# Sequence variants of a nanobody against a bacterial UPF0033 domain-containing protein

The target was a UPF0033 domain-containing protein from Bacteria.

Target sequence: METLDLRGLLCPLTWARTKYALSRLKPGADLLVLVDHRPAVPDIRRNAEETGNEVVSSRETDPGVWEMVLRKG

Starting nanobody, numbered sequentially along the chain shown: QVQLQESGGGLVQAGGSLRLSCAASGTLDNLLLMGWYRQAPGKERELVAGILGDGRTFYADSVKGRFTISRDNAKNTVYLQMNSLKPEDTAVYYCAVDRLNEANPFKLAEYWGQGTQVTVSS

Computed backbone of the complex, before any changes:
Amino acid sequence: METLDLRGLLCPLTWARTKYALSRLKPGADLLVLVDHRPAVPDIRRNAEETGNEVVSSRETDPGVWEMVLRKG
Amino acid sequence: QVQLQESGGGLVQAGGSLRLSCAASGTLDNLLLMGWYRQAPGKERELVAGILGDGRTFYADSVKGRFTISRDNAKNTVYLQMNSLKPEDTAVYYCAVDRLNEANPFKLAEYWGQGTQVTVSS
Repeated sequence: METLDLRGLLCPLTWARTKYALSRLKPGADLLVLVDHRPAVPDIRRNAEETGNEVVSSRETDPGVWEMVLRKG
Repeated sequence: QVQLQESGGGLVQAGGSLRLSCAASGTLDNLLLMGWYRQAPGKERELVAGILGDGRTFYADSVKGRFTISRDNAKNTVYLQMNSLKPEDTAVYYCAVDRLNEANPFKLAEYWGQGTQVTVSS
């Protein structure tokens, strides 16, 4: 599982980089995404689902830090 | 690769204005963002304003209406006009370029200037 650390980034960069990383994965592969910008979580979820990918999990692992696992469609 | 030259920082009273400049040279292909971050003592670096690869601009909520980013394409230079400055704007301001990393798409390809101090006194 590849890891994409986006802490310190804001929308729309958080999705733009996630989209690029997903474009380089084979279908069924997972991507771990770290963000610390609260609006990035629903933004990445919406955009990933709209582009045929799955949000496998999303959880706040530390105060203000979210880990999202995305699956390439 | 990419080299960044910043200028325009300094000391200013609250309510004043400053204009930051950042000249970029080198390879600017696959540009995701060219813009400004800032870091105050004891705080994490935050994105302030940027021009995206598609030409759209964006601003942090804390600076909307007060800061304006612009680009001179002929000079590959980005400007940050900072008006109505507040003491909480005090920070080191870094010019930054983000490029898509073709060699490793899971690793960021970020380039940073040296930083320029902005100090806003009350």

No laboratory measurements were used: the structures and the effects on binding described here are all computational predictions.

## D98N and L100I

Both replacements fell in CDR3 of the binder. D98 packed on the target's R17 and formed a salt bridge with it, while L100 packed on the target's Y20. The first exchanged an acid for its neutral amide, the second one branched aliphatic side chain for another.

In the D98N, L100I mutant, recognition of the target was predicted to be poorer than in the working design, which was therefore kept. The mutant could not be placed with confidence, so its new contacts are unknown. A plausible reason is that N98, having no charge, could not replace the salt bridge to R17.

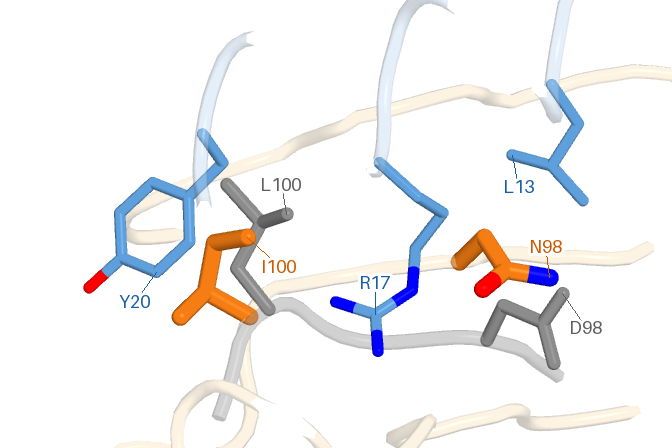
Close-up of D98N and L100I near target residues L13, R17 and Y20, with the old side chains in gray, the new ones in orange and the target in blue. Here and below, any dashes link polar atoms that lie close in one sampled model; only those that persist from model to model count as bonds in the text.

## L100F, A103R, K107R and E110D

This mutant carried four CDR3 replacements. L100 packed on the target's Y20, and E110 lay at the margin of the target's L9 and R17. A103 and K107 had no steady contact with the target.

With L100F, A103R, K107R and E110D, the predicted affinity of the binder for the target fell by a large margin, and none of the four was carried forward. No reliable placement was obtained. F100 could in principle have stacked on Y20, so the aromatic ring alone was evidently not enough to rescue the set; the contacts do not show which replacement did the harm.

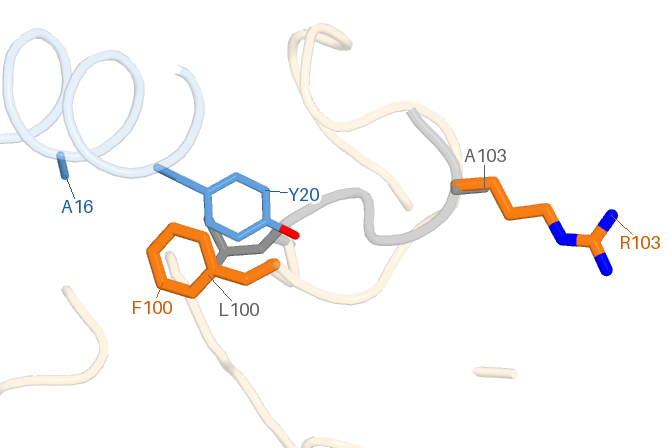
Close-up of L100F and A103R near target residues A16 and Y20.

## L100K, N101L, P105R and L108V

Again four CDR3 positions changed. L100 packed on Y20 of the target, P105 on Y20 and R24, and L108 on R17, whereas N101 made only marginal contact with Y20.

Together, L100K, N101L, P105R and L108V appeared to impair predicted binding to the target severely, and the working design stood. The model gave no trustworthy position for the new side chains. Two of them, K100 and R105, brought positive charge to a surface that already presents R17 and R24, so charge repulsion probably contributed.

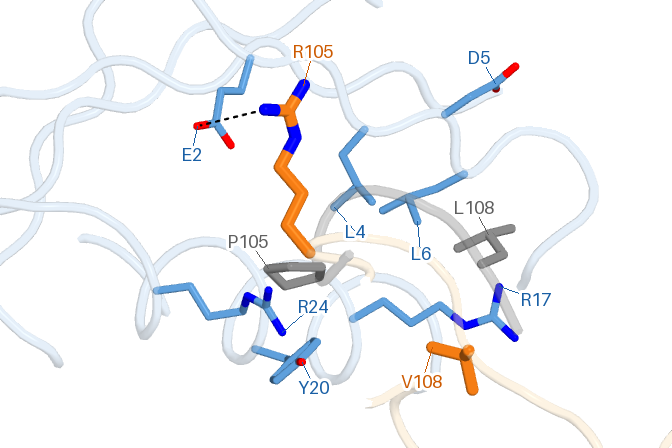
Close-up of P105R and L108V near target residues E2, L4, D5, L6, R17, Y20 and R24.

## P105I and L108F

Here two CDR3 contacts were altered without introducing charge. P105, which packed on the target's Y20 and R24, became isoleucine, and L108, which packed on R17, became phenylalanine.

The verdict on P105I with L108F was reduced predicted binding, and both were dropped. As no confident placement emerged, the fate of the old contacts is uncertain. Both new side chains were bulkier than those they replaced, and the inference is that this part of CDR3 had little room for added size.

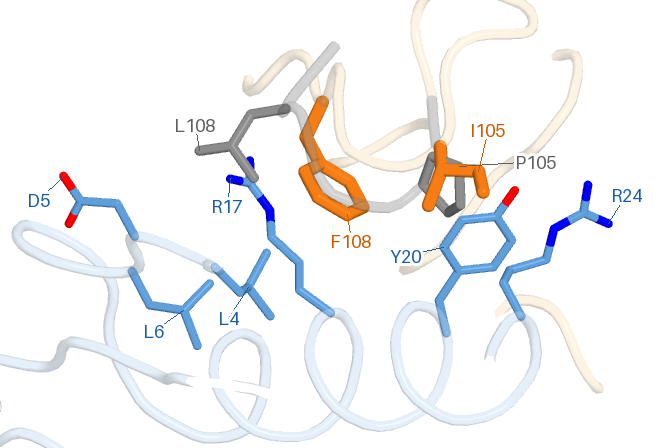
Close-up of L108F and P105I near target residues L4, D5, L6, R17, Y20 and R24.

## L32M and F58S

L32, in CDR1, packed on L13, A16 and R17 of the target. F58, in CDR2, packed on P12. Methionine kept position 32 nonpolar, while serine made position 58 small and polar.

Introduced into the working design, L32M and F58S produced a predicted loss in binding to the target, so the original pair was retained. The mutant's pose was too uncertain to read contacts from. Serine offers far less nonpolar surface than phenylalanine, which probably weakened the packing against P12, although L32M may have shared in the loss.

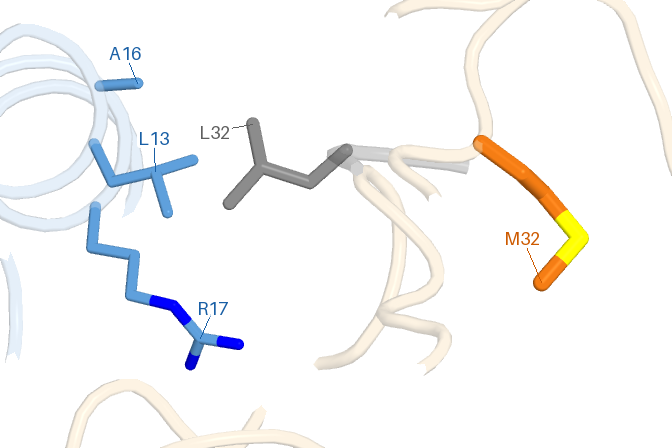
Close-up of L32M, laid onto the earlier design's pose, near target residues L13, A16 and R17.

## L33F, N101V, E102Y and F106G

One CDR1 and three CDR3 residues were replaced. L33 packed on the target's L13. F106 reached E2, A21, L25 and L31, the broadest set of contacts made by any single binder residue. N101 and E102 touched the target only lightly, at Y20 and at Y20 and R24 respectively.

For this quadruple mutant, the model expected binding to fall, and the working design was unchanged. The new arrangement could not be resolved. Glycine has no side chain with which to replace the phenylalanine ring, so the loss of F106 is a likely cause, though not an isolated one.

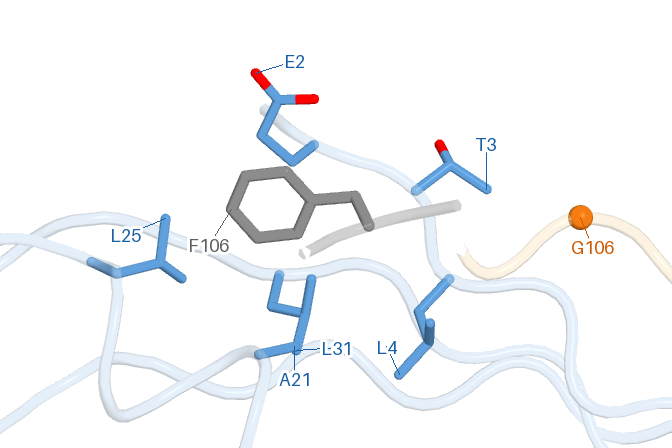
Close-up of F106G, laid onto the earlier design's pose, near target residues E2, T3, L4, A21, L25 and L31.

## F58V, D98E, L100Y and L108P

In CDR2, F58 packed on the target's P12. In CDR3, D98 held its salt bridge with R17, L100 packed on Y20, and L108 packed on R17. All four were replaced at once.

In the F58V, D98E, L100Y, L108P mutant, recognition of the target was predicted to be far better than in the working design, and all four replacements were carried forward. V58 now packed on L10, Y100 kept Y20, and P108 kept R17. E98 lost steady contact, and the salt bridge with it, but the backbone of F106 gained a hydrogen bond to R17 and the binder's R56 packed on P12. The aromatic pairing of Y100 with Y20 may have helped; the credit cannot be divided.

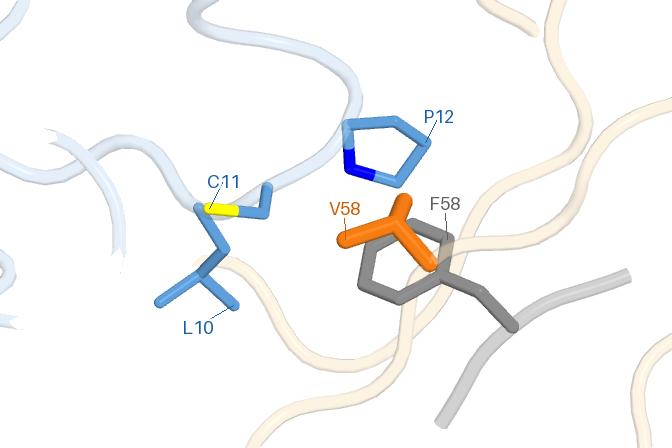
Close-up of F58V near target residues L10, C11 and P12.

## L52K and F106Y

L52, in CDR2, packed on the target's P12. F106, in CDR3, packed on E2, A21, L25 and L31, and its backbone bonded to R17. Lysine added charge at the first site, and tyrosine added a hydroxyl at the second.

With L52K and F106Y, the predicted affinity of the binder for the target fell steeply, and neither was kept. No dependable pose was available. Both replacements placed polar groups where nonpolar side chains had been packed, which would be expected to carry a cost in burying them.

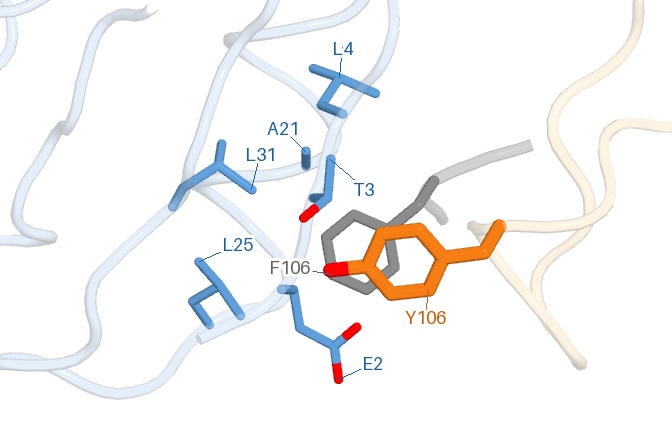
Close-up of F106Y, laid onto the earlier design's pose, near target residues E2, T3, L4, A21, L25 and L31.

## L32F and N101T

In the working design, CDR1 residue L32 packed on the target's L13 and R17, and CDR3 residue N101 made slight contact with Y20. Phenylalanine enlarged the first side chain; threonine replaced the amide of the second.

L32F with N101T appeared to impair predicted binding to the target strongly, and the working design was retained. F32 itself gained a contact, touching L13, A16 and R17, but T101 had none that was steady. Elsewhere, L47 and V58 lost L10, and L52 lost P12. The larger ring probably fitted only at the expense of the neighboring contacts.

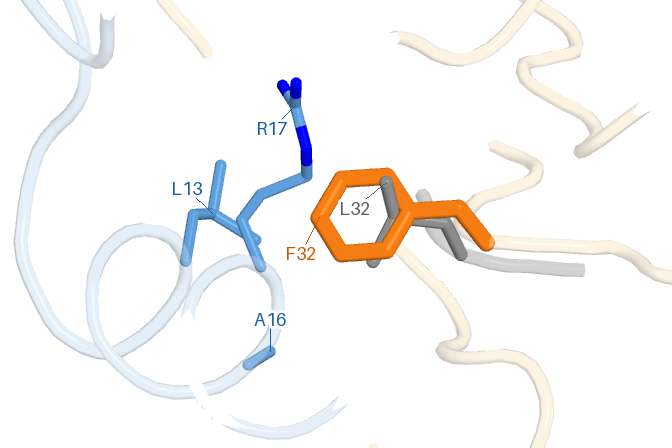
Close-up of L32F near target residues L13, A16 and R17.

## V58I and N101Y

V58, in CDR2, packed on the target's L10, and N101, in CDR3, lay lightly against Y20. Isoleucine lengthened the first side chain slightly, while tyrosine put a large aromatic ring at the second.

The verdict on V58I with N101Y was strongly reduced predicted binding, and both were discarded. The model did not settle on a reliable pose. Since V58I was a modest change, the bulk of Y101 is the more likely source of trouble, but the two were never separated.

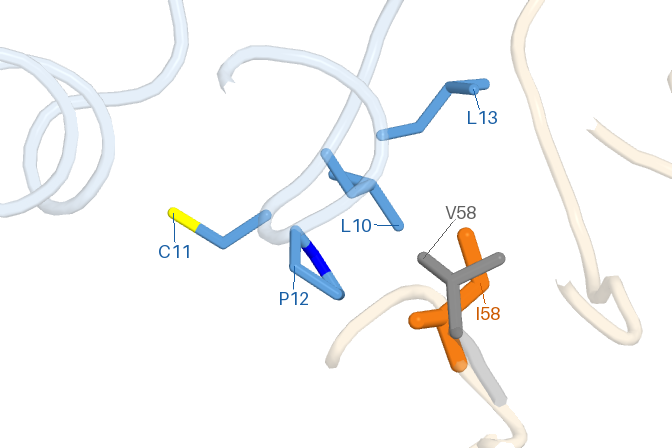
Close-up of V58I near target residues L10, C11, P12 and L13.

## L32R, Y59V, Y100W and P105I

L32 packed on the target's L13 and R17, Y59 in CDR2 grazed L10, Y100 packed on Y20, and P105 packed on Y20 and R24. This mutant replaced all four.

Introduced into the working design, the set produced a large predicted loss in binding to the target and was not carried forward. The new contacts could not be assigned. R32 would have set a positive charge where L32 had met R17, also positive, so repulsion is a reasonable explanation for part of the loss.

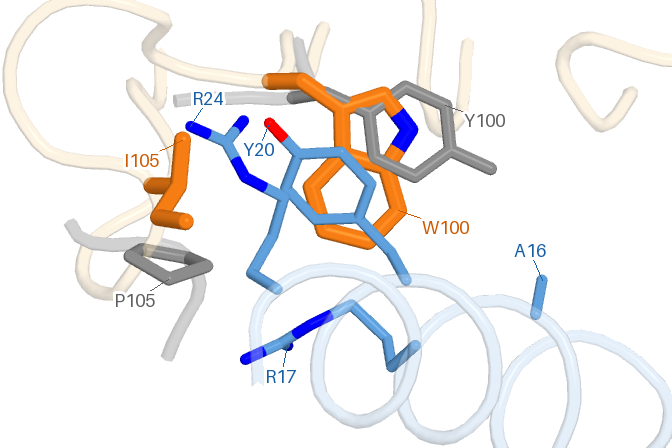
Close-up of P105I and Y100W, laid onto the earlier design's pose, near target residues A16, R17, Y20 and R24.

## R56I and Y100F

R56, in CDR2, packed on the target's P12, and Y100, in CDR3, packed on Y20. Isoleucine removed the charge at position 56, and phenylalanine removed only the hydroxyl at position 100.

For R56I with Y100F, the model expected binding to fall, so R56 and Y100 stayed. Yet both contacts survived: I56 still packed on P12, and F100 on Y20. The listed contacts therefore do not explain the decline. Loss of the two polar groups is a possible cause.

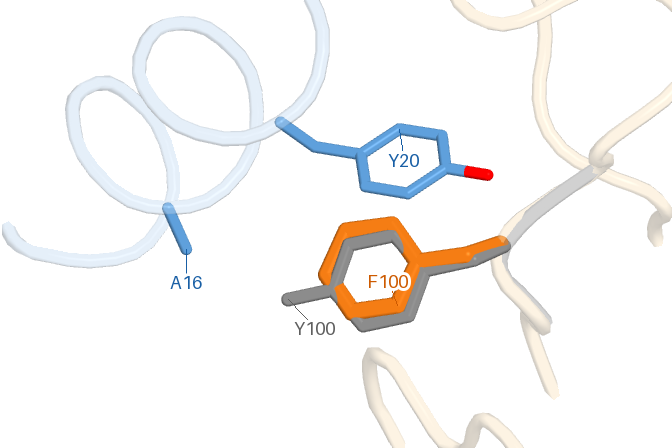
Close-up of Y100F near target residues A16 and Y20.

## R56K, E102V, F106S and P108I

R56 packed on P12 of the target, E102 lightly touched Y20 and R24, F106 packed on E2, A21, L25 and L31, and P108 packed on R17. The first replacement was in CDR2 and the others in CDR3.

In this mutant, recognition of the target was predicted to be far poorer than in the working design, which was kept. No confident pose was found. Serine is too small and polar to stand in for the F106 ring, the most probable weakness among the four.

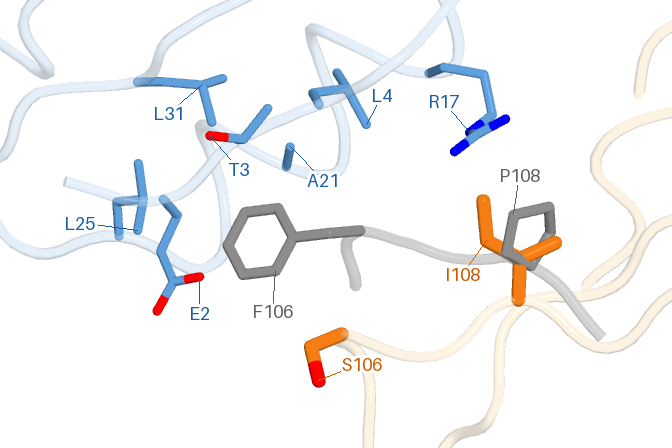
Close-up of F106S and P108I, laid onto the earlier design's pose, near target residues E2, T3, L4, R17, A21, L25 and L31.

## L32Y, L33Y, V58Y and P105F

Four side chains gave way to aromatic ones. In CDR1, L32 packed on the target's L13 and R17, and L33 on L13. V58 in CDR2 packed on L10, and P105 in CDR3 on Y20 and R24.

With these four replacements, the predicted affinity of the binder for the target fell sharply, and all were rejected. The pose was again unreliable. So much added bulk was probably hard to fit against the closely packed surface around L10 and L13.

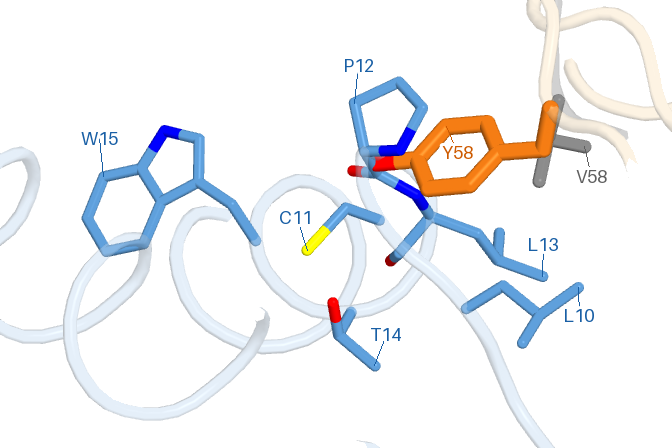
Close-up of V58Y, laid onto the earlier design's pose, near target residues L10, C11, P12, L13, T14 and W15.

## R99L and A109I

Both residues belonged to CDR3, and neither made steady contact with the target. Leucine removed a positive charge at position 99, and isoleucine enlarged a small nonpolar side chain at position 109.

R99L and A109I appeared to improve predicted binding to the target, and both entered the working design. Neither new side chain touched the target steadily. F106 gained L4 and lost L25, a small exchange that does not account for the gain. An indirect effect on the loop is possible, but remains conjecture.

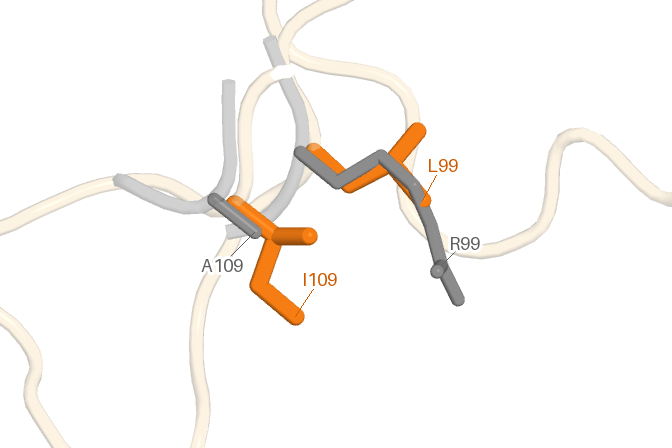
Close-up of R99L and A109I, with no target residue close enough to be drawn.

## Y100L and P108L

Y100 packed on the target's Y20 and P108 on R17. Leucine at both CDR3 positions restored the residues of the starting nanobody, now within a changed background.

The verdict on Y100L with P108L was much reduced predicted binding, so Y100 and P108 were kept. L100 still packed on Y20 and L108 on R17, and the contact list alone cannot explain so large a drop. Loss of the aromatic ring facing Y20 is one likely contribution.

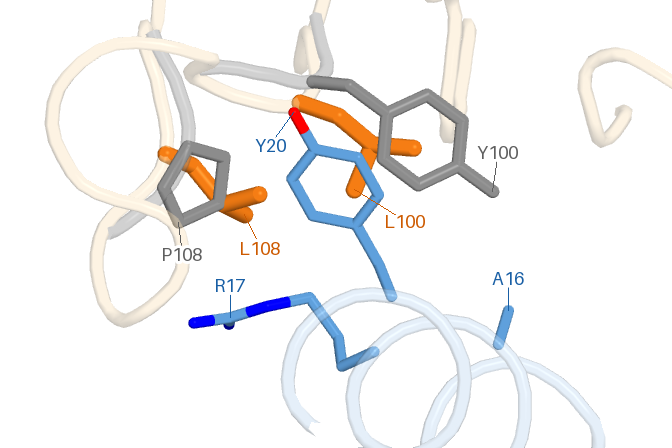
Close-up of Y100L and P108L near target residues A16, R17 and Y20.

## L32D, L33I, R56S and P108S

L32 packed on the target's L13 and R17, L33 on L13, R56 on P12, and P108 on R17. The mutant changed two residues in CDR1, one in CDR2 and one in CDR3.

Introduced into the working design, the four replacements produced a large predicted loss in binding to the target, and none was retained. The model offered no firm pose. Although D32 might have attracted R17, it would also have set a charge against nonpolar L13, a probable penalty.

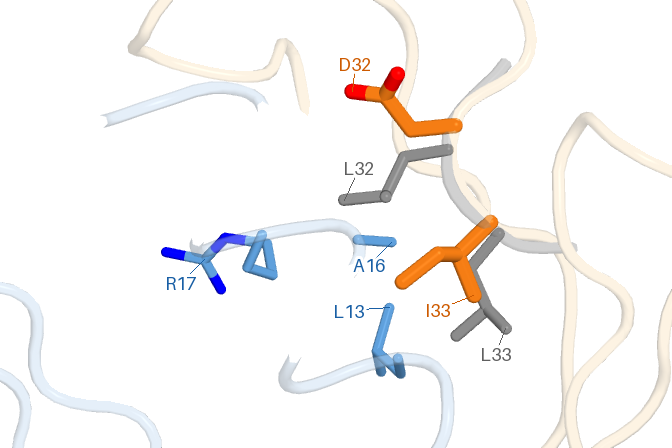
Close-up of L32D and L33I, laid onto the earlier design's pose, near target residues L13, A16 and R17.

## D54S and V58L

Both positions lay in CDR2. D54 had no steady contact with the target, while V58 by now packed on L10 and P12. Serine removed a negative charge, and leucine extended the nonpolar side chain.

For D54S with V58L, the model expected binding to rise, and both were carried forward. L58 packed on L10, C11, P12 and L13, and L47 in the framework added L9. The longer side chain probably covered more nonpolar surface; S54 still had no steady contact, so its share is unknown.

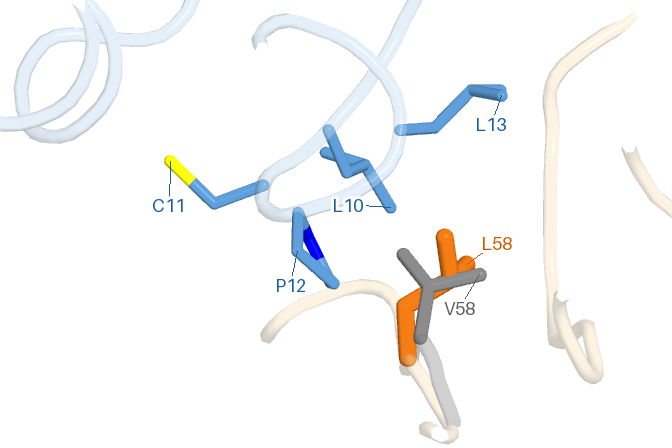
Close-up of V58L near target residues L10, C11, P12 and L13.

## L32I and N101H

L32 packed on the target's L13 and R17, and N101 lightly touched Y20 and R24. Isoleucine preserved the nonpolar character of the CDR1 position, and histidine introduced a ring in CDR3.

In the L32I, N101H mutant, recognition of the target was predicted to be poorer than in the working design. I32 kept R17 but lost L13, and F106 lost L4. The backbone of H101 gained a hydrogen bond to Y20, which apparently did not compensate for the lost nonpolar packing.

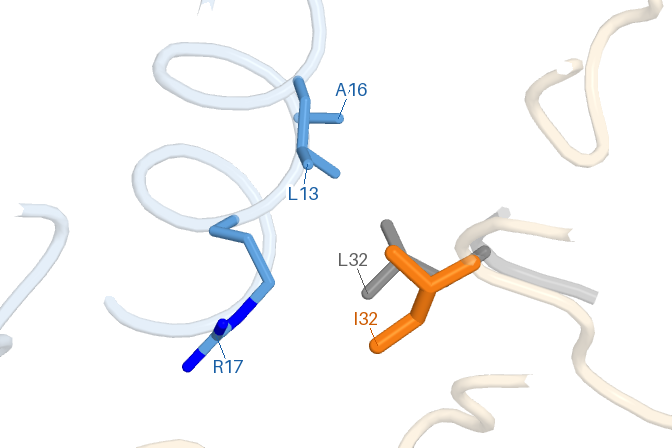
Close-up of L32I near target residues L13, A16 and R17.

## The final design

The best design was therefore the one carrying F58L, D98E, L100Y, L108P, R99L, A109I and D54S relative to the start. Its binding was predicted to be far better than that of the starting nanobody, with a confidently modelled interface.

Final nanobody sequence: QVQLQESGGGLVQAGGSLRLSCAASGTLDNLLLMGWYRQAPGKERELVAGILGSGRTLYADSVKGRFTISRDNAKNTVYLQMNSLKPEDTAVYYCAVELYNEANPFKPIEYWGQGTQVTVSS

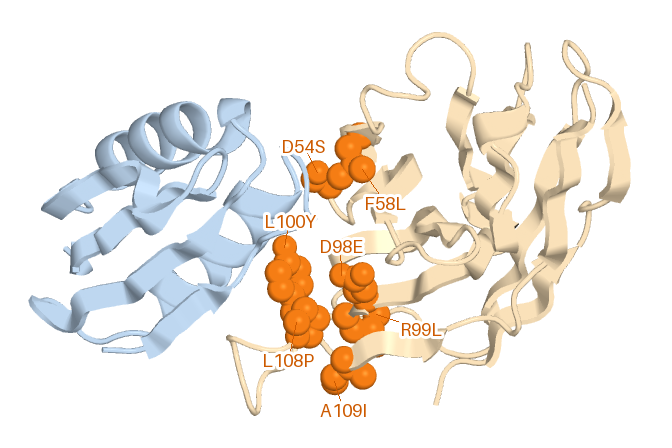
The whole final complex, with the target in pale blue, the binder in pale orange and the side chains that differ from the start as orange spheres.

## What this target wants from a binder

The predictions favor a nonpolar patch formed by the binder's L32, L33, L47, L52 and L58 against L9, L10, C11, P12 and L13 of the target, with L32 also meeting R17. Leucine was retained at 32 and 33 against every alternative tried. At 58, valine and then leucine accompanied gains, while serine, isoleucine and tyrosine accompanied losses.

In CDR3, the predictions favor F106 in the pocket lined by E2, L4, A21 and L31; glycine, serine and tyrosine there all came with losses. Y100 suits Y20, and P105 suits Y20 and R24. P108 is favored beside R17, and R56 beside P12. The salt bridge from D98 proved dispensable in the model, since D98E belonged to a strongly favored set.

The predictions advise against adding positive charge near R17 and R24, polar groups in the leucine patch, or bulk at 32, 33 and 105. These lessons remain provisional, because every mutant combined at least two replacements and no single effect was isolated. The gains accompanying R99L, A109I and D54S, all away from steady target contact, also show that the contacts do not tell the whole story.